Student: A phenylalanine sits in a loop at this site on a bacterial putative pre-16S rRNA nuclease, with a leucine beside it. What does a binder need to fit there?

The target sequence is MPAYTGRVLGIDYGDTRTGLAISDVTGFLASGIGTIEAAGDRALIRKIKEEIEARGVGLVVVGDPINMNGTRGPRSEKARAFAEKLHAATGLPVVLEDERCTTMSAHAILDETDTRRKKRKAVIDTLSAQIILQNFLDRIKRQ

The starting minibinder is DEEALALRRLANKANILMTLLRVYYDDVTEGDADEFIEMVIEEAKRDPRLRRGISFEELNRLAKEFLRRKR

A model of the two together, with the target as the first chain:
Amino acid sequence: MPAYTGRVLGIDYGDTRTGLAISDVTGFLASGIGTIEAAGDRALIRKIKEEIEARGVGLVVVGDPINMNGTRGPRSEKARAFAEKLHAATGLPVVLEDERCTTMSAHAILDETDTRRKKRKAVIDTLSAQIILQNFLDRIKRQ
Amino acid sequence: DEEALALRRLANKANILMTLLRVYYDDVTEGDADEFIEMVIEEAKRDPRLRRGISFEELNRLAKEFLRRKR
């Protein structure tokens, strides 16, 4: 794991909408902070750089949607390419988090809490980023 | 260590619900989330049911009741 200082930013990268989450300063809890809609990676990275500066981010975690059989699909390839671009643009360490390792599902949580009516897409994207980041924080704490 | 892990998992569940509520309701604040998480962790010290793994459905009811009491 790369050395870093500051908070950790979690990203659920998407073609249209990208979810964001931020850690507290101690790396204990991840909190979803919303979504970004941007036309292309350049605009998206510009907005993410603003969040990085505003929140004191020192490490970025990008979800890696590997297929369940362990192969890389088109979404995994795009997420990995995005992570490389983000590293180049920010100079920050960017790590990939295998999404198969999460034990929570944003959809299952919404179904259980009966909140599926309004803003479902925004909630799914925000919670997915939060779940990705929390899984990372929990995993590195066990080490 | 087992108690600490259980409390961390509970804090995570509570934080997820408050994130959800903050997306749905403009008047739910980050401060509300912090207070709810603190309350739930403190209650878990006295209530083993909370430590054993409260469901998201039940925890959601607690979160909504907490917010109603704040007015």

Tutor: The binder's first helix runs from that loop, target F28 and L29, past a short strand and along helices bearing I109, V123 and L127. All structures and outcomes here come from computation, with no affinity measured.

Student: Take N15->E + L20->V + Y24->W. Binder N15 touches target L29 and hydrogen-bonds to S31 and the A30 backbone. L20 meets target L110, while Y24 lies against K118, K119 and V123. Is binding tightened or loosened?

Tutor: Loosened, the prediction says, with no reliable placement on the target. A charge at 15, a shorter side chain at 20 or a bulkier ring at 24 could each be responsible. We keep the starting design.

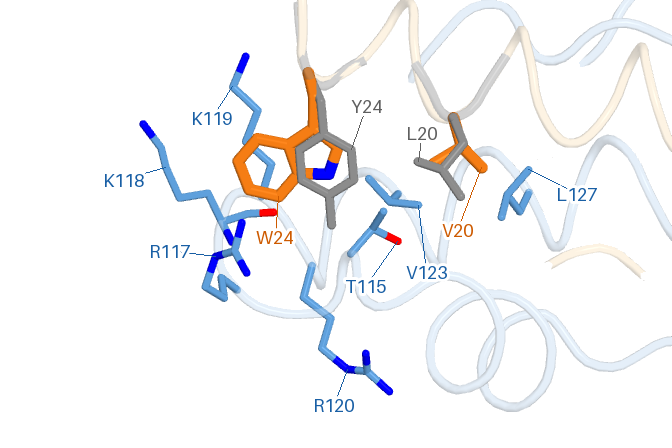
Binder Y24->W and L20->V, overlaid on the earlier pose near target K118, K119 and V123, with old side chains gray, new ones orange and target residues blue. These views use one predicted model apiece and draw its polar contacts as dashes; the text counts only contacts that most of the models share.

Student: Binder A11 touches target F28 and L29, I37 touches L29, and F56 rests on M104, I109 and E112. How does A11->G + I37->A + F56->E rank against the current lead?

Tutor: The lead is predicted to bind more strongly, and this design has no trustworthy pose. Every mutation removes nonpolar surface, and glycine may also loosen the helix.

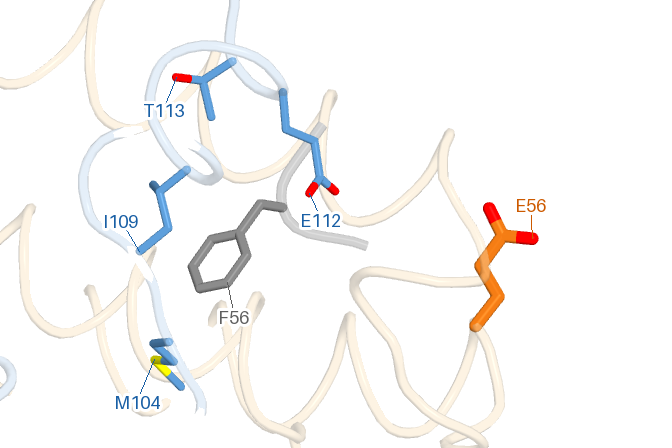
Binder F56->E, superimposed on the earlier pose by target M104, I109 and E112.

Student: What does F56->E alone, at that same patch, do to the bound state?

Tutor: It is predicted to destabilise it, again leaving the pose uncertain. This mutation is enough by itself, probably because it takes a ring off target M104 and I109 and puts a negative charge near E112.

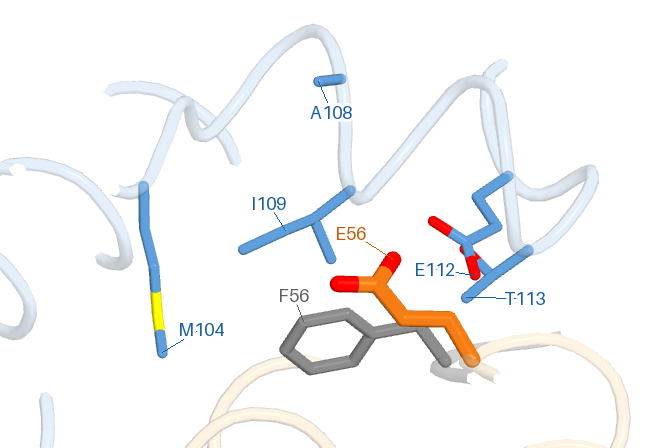
Binder F56->E, laid onto the earlier pose beside target M104, A108, I109 and E112.

Student: Binder R8 touches target F28, bonds to its backbone and forms a salt bridge with D138, close to the positive K141. L20 touches L110. Does R8->K + L20->M make a weaker binder?

Tutor: Far stronger, in fact, as modelled, and it becomes the current lead. K8 keeps the F28 contact and salt bridge, losing both the backbone bond and the closeness to K141. M20 reaches target T113 and V123 as well as L110. Flexible methionine may fill that space better, though the mutations arrive together.

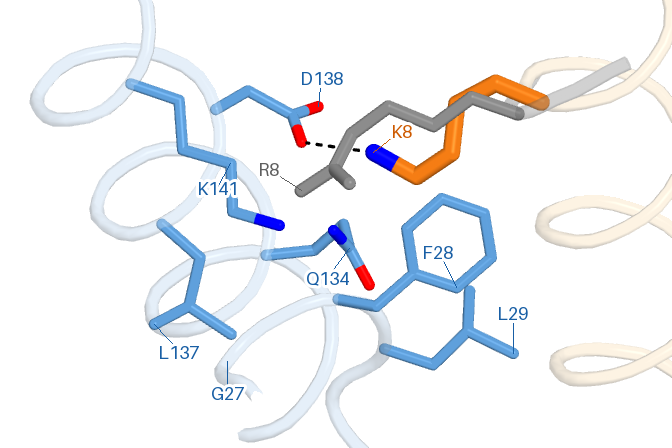
Binder R8->K near target F28, D138 and K141.

Student: Binder N12 lies against target Q134. True or false: N12->I would favor binding.

Tutor: True, by a large predicted margin, so it joins the lead. I12 still touches Q134, while binder I16 gains target Q130 and loses I109. Those shifts hardly explain the size of the gain. Isoleucine may suit the nearby target L29 and M104, and it generally fits a helix better than asparagine.

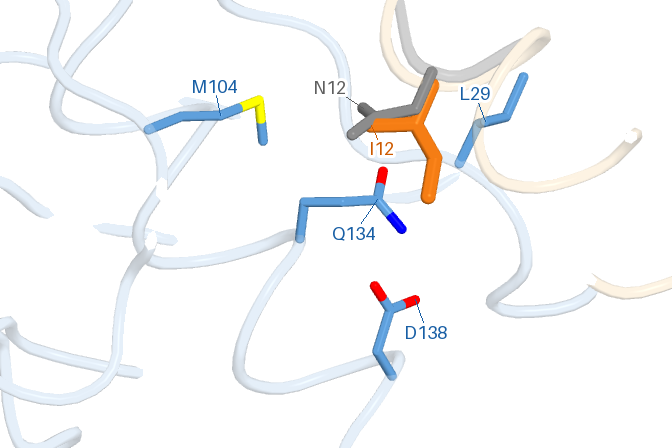
Binder I12 in place of N12, among target L29, M104 and Q134.

Student: Binder A11 now only grazes target L29, S55 grazes E112, and F56 still covers M104, I109 and E112. Does A11->L + S55->T + F56->R give better affinity?

Tutor: No, poorer predicted affinity. L11 reaches target F28 and L29, but T55 has no lasting contact and R56 touches only T113. Losing the ring is a plausible cause, since glutamate at 56 also fares poorly.

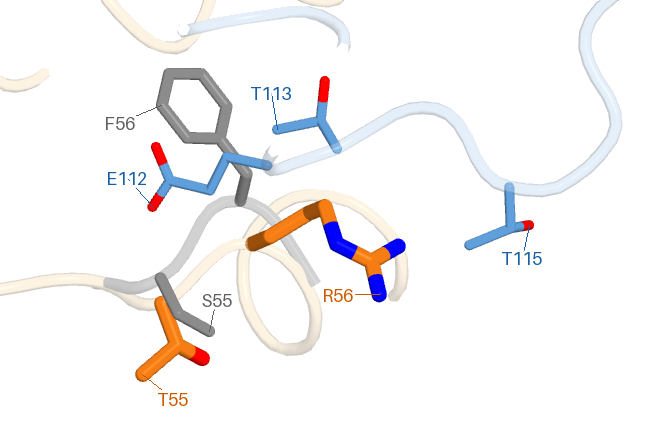
Binder F56->R and S55->T near target E112, T113 and T115, with the old binder laid onto the new pose.

Student: Binder N15 still bonds to target A30 and S31, Y24 lies against L110, R116, K119 and V123, and F56 is as before. With N15->S + Y24->E + F56->Y, is binding tightened or loosened?

Tutor: Tightened, going by the prediction, and all these mutations carry forward. S15 keeps the A30 backbone bond and trades S31 for Q130. E24 forms a salt bridge with target R117, a natural pairing for that basic loop. Y56 keeps a ring on I109 and E112. Their separate contributions are unknown.

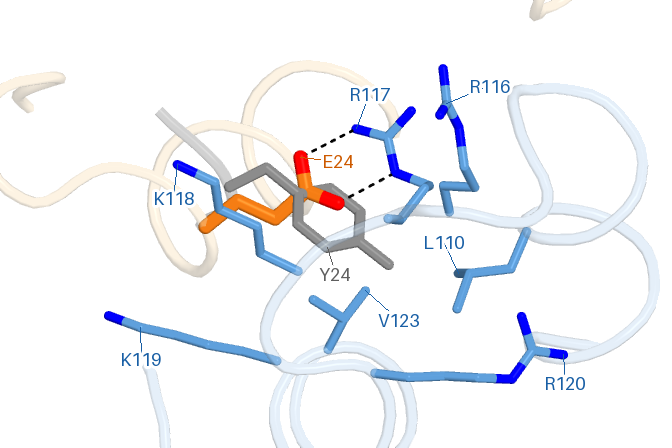
Binder Y24->E beside target R117, K118 and K119.

Student: Binder R22 hydrogen-bonds to the backbone of target G32. Which binds more strongly, R22->W or the current lead?

Tutor: The lead, in the model. W22 rests on target I33 and G34, but the hydrogen bond is gone. The strand's backbone seems better served by a long, flexible donor than by a bulky ring.

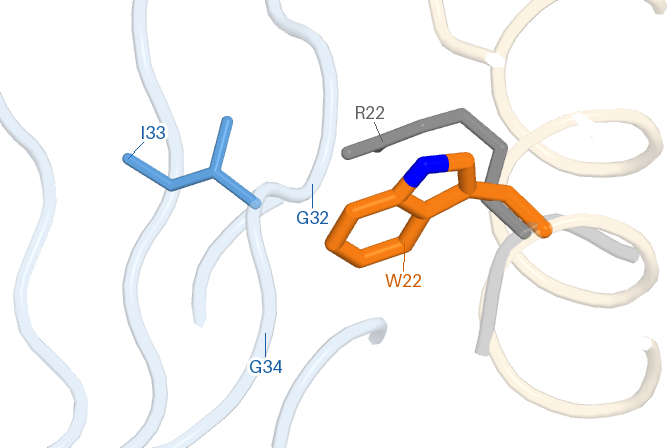
Binder R22->W alongside target G32, I33 and G34.

Student: Binder K8 touches target F28 and pairs with D138, and Y25 leans on K118. How would you characterise the effect of K8->R + Y25->D on the bound state?

Tutor: It is computed to be less stable. R8 regains the F28 backbone bond but sits near K141 again. D25 makes no steady contact, and binder D26 loses its salt bridge to target K119. The tyrosine may help position that binder loop, though this pair cannot settle it.

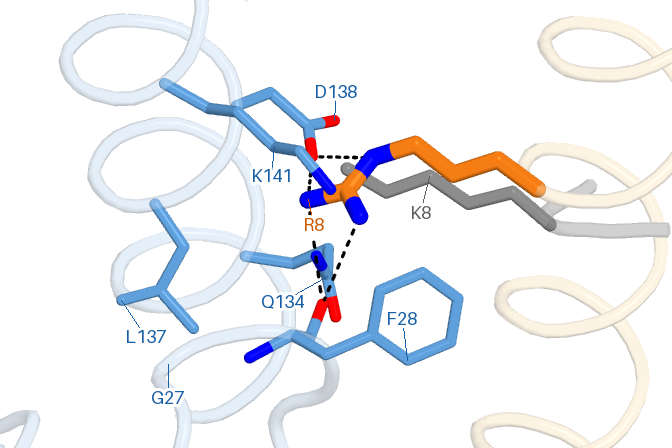
Binder K8->R by target F28, D138 and K141.

Student: In the current lead, I12 touches target L29, M104 and Q134, while M20 nestles among I109, L110, T113, R117, V123 and L127. Would I12->N + M20->L weaken binding?

Tutor: Yes, it is predicted to. N12 keeps only Q134, and L20 no longer reaches I109, R117 or L127. Both reversions give up nonpolar packing, which likely explains the loss.

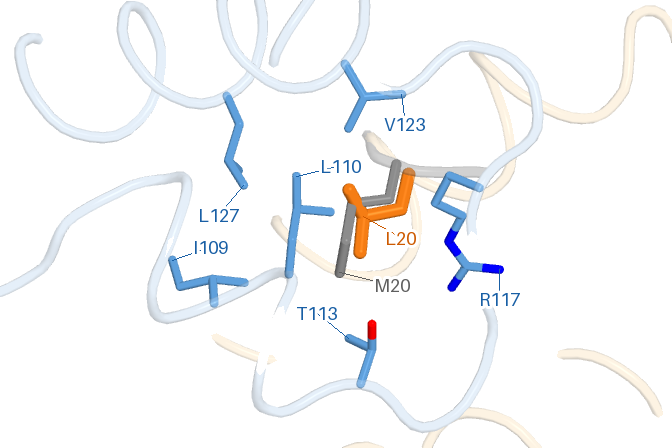
Binder M20->L amid target I109, L110, V123 and L127.

Student: Back to binder Y25, against target K118. True or false: Y25->N would favor binding.

Tutor: False. It is predicted to disfavor binding greatly, and no dependable pose emerges. The ring may cover the lysine's carbon chain or shape the binder's own loop, but so modest a contact doesn't fully explain so large a drop.

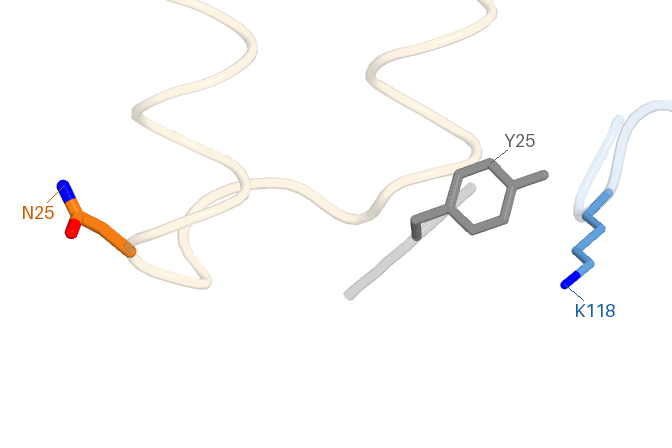
Binder Y25->N, placed on the earlier pose next to target K118.

Student: Binder K8 pairs with target D138, R49 has no steady contact, and N60 just brushes R117. Does K8->R + R49->K + N60->D improve affinity?

Tutor: No, predicted affinity is about equal, so the lead stays. R8 adds the F28 backbone bond and K49 still has no steady partner. D60 forms a salt bridge with target R117, but binder K64 now lies near that arginine, and the repulsion may offset the gain.

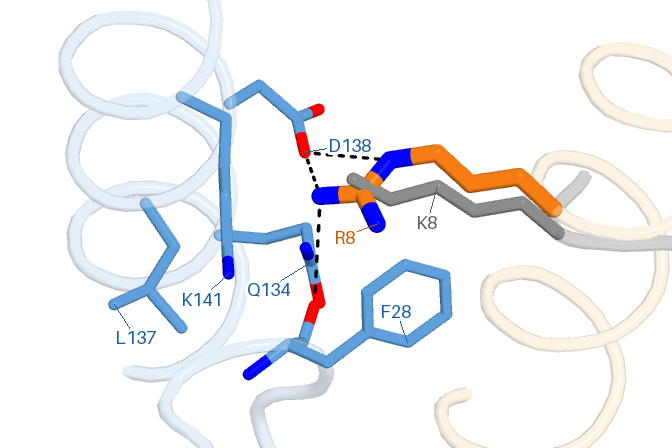
Binder K8->R with target F28, Q134 and D138.

Student: Besides K8's contacts with target F28 and D138, binder L17 skims T113 and E24 pairs with R117. Does K8->R + L17->I + E24->L tighten or loosen binding?

Tutor: Seemingly neither, in the prediction, and the lead is unchanged. R8 bonds to the F28 backbone, and I17 remains marginal. L24 gives up the salt bridge but packs against target T115 and V123, while binder M20 loses some contacts. Position 24 appears able to use either charge or packing.

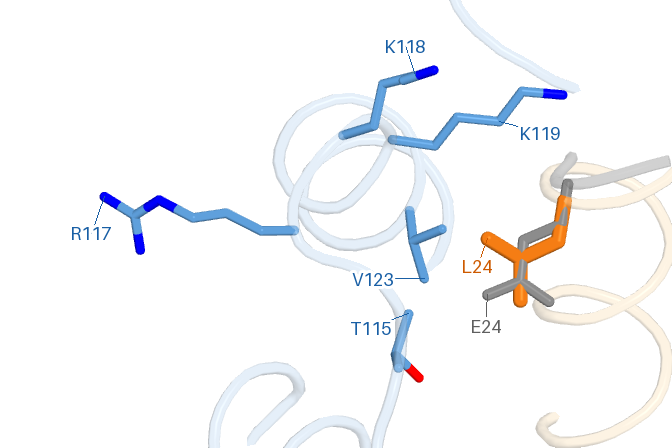
Binder E24->L near target T115, R117 and V123.

Student: Binder A11 touches target L29, Y25 touches K118, and Y56 touches I109 and E112. Where does A11->R + Y25->M + Y56->E rank?

Tutor: Far below the current lead in predicted binding. R11 touches target F28, but neither M25 nor E56 holds a contact. Losing both rings is the likely cause, given the earlier single mutations at those positions.

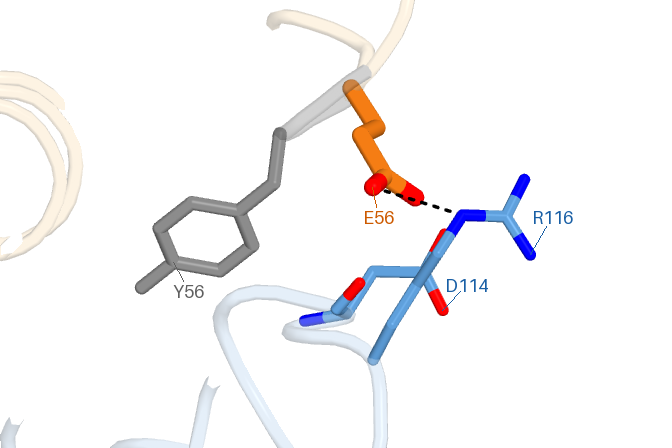
Binder Y56->E with target D114 and R116, the old binder overlaid on the new pose.

Student: Binder I37 packs against target L29. What does I37->V do to the bound state?

Tutor: It is essentially unaltered in the model, and the lead keeps I37. The shorter valine scarcely reaches L29, suggesting that this contact contributes little.

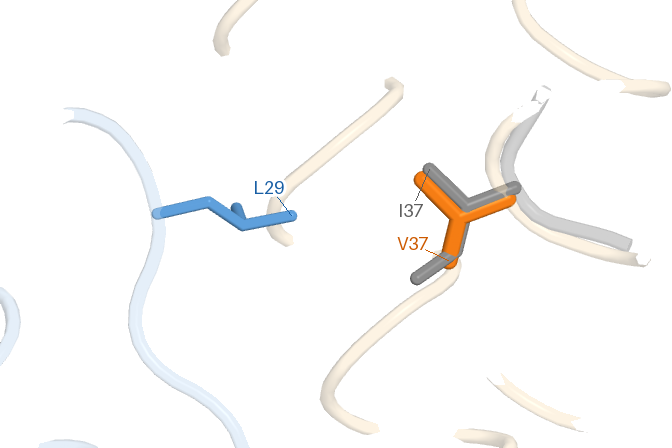
Binder I37->V beside target L29.

Student: With binder K8 paired to target D138 and N60 brushing R117, would K8->R + N60->D make a weaker binder?

Tutor: Not weaker, just equivalent, as predicted. R8 keeps the D138 salt bridge, and D60 again pairs with R117, with binder K64 close by. Arginine at 8 thus seems tolerable, which points to L20->M in the earlier gain and Y25->D in the earlier loss, without proving either.

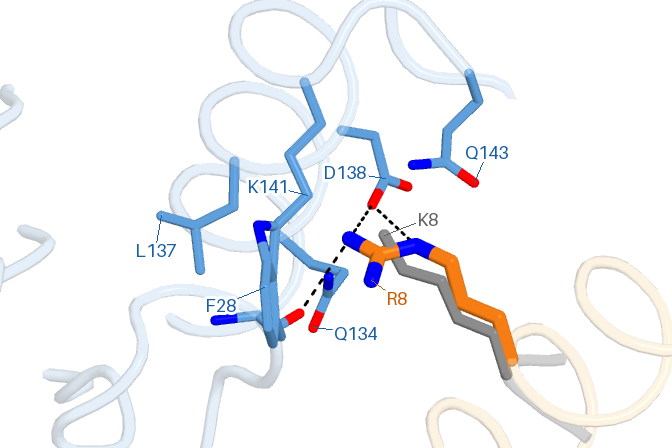
Binder K8->R facing target F28, D138 and K141.

Student: Which design is best overall?

Tutor: The one carrying R8->K + N12->I + N15->S + L20->M + Y24->E + F56->Y. It is predicted to bind far better than the start, with a confidently modelled interface.

Its sequence is DEEALALKRLAIKASILMTMLRVEYDDVTEGDADEFIEMVIEEAKRDPRLRRGISYEELNRLAKEFLRRKR

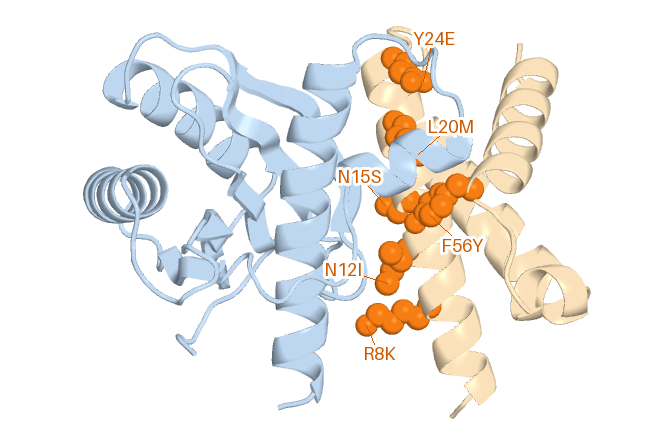
The final complex, with the target pale blue, the binder pale orange and side chains that differ from the start as orange spheres.

Student: So what does this target want from a binder?

Tutor: The predictions favor a helix with a nonpolar middle: isoleucine at binder 12 by target L29 and M104, I16 against I109, and methionine at 20 reaching L110, V123 and L127. Alongside, binder S15, T19 and R22 hydrogen-bond to the target backbone at A30 and G32. Lysine or arginine at binder 8 pairs with target D138, while E24 and D26 meet the basic loop, although leucine at 24 also seems acceptable.

They also favor tyrosine at binder 25, against target K118, and an aromatic ring at 56, over I109. Avoid small polar residues at 25, a charge at 56, tryptophan at 22 and asparagine at 12. An extra salt bridge from binder 60 brings no predicted benefit in the combinations tried.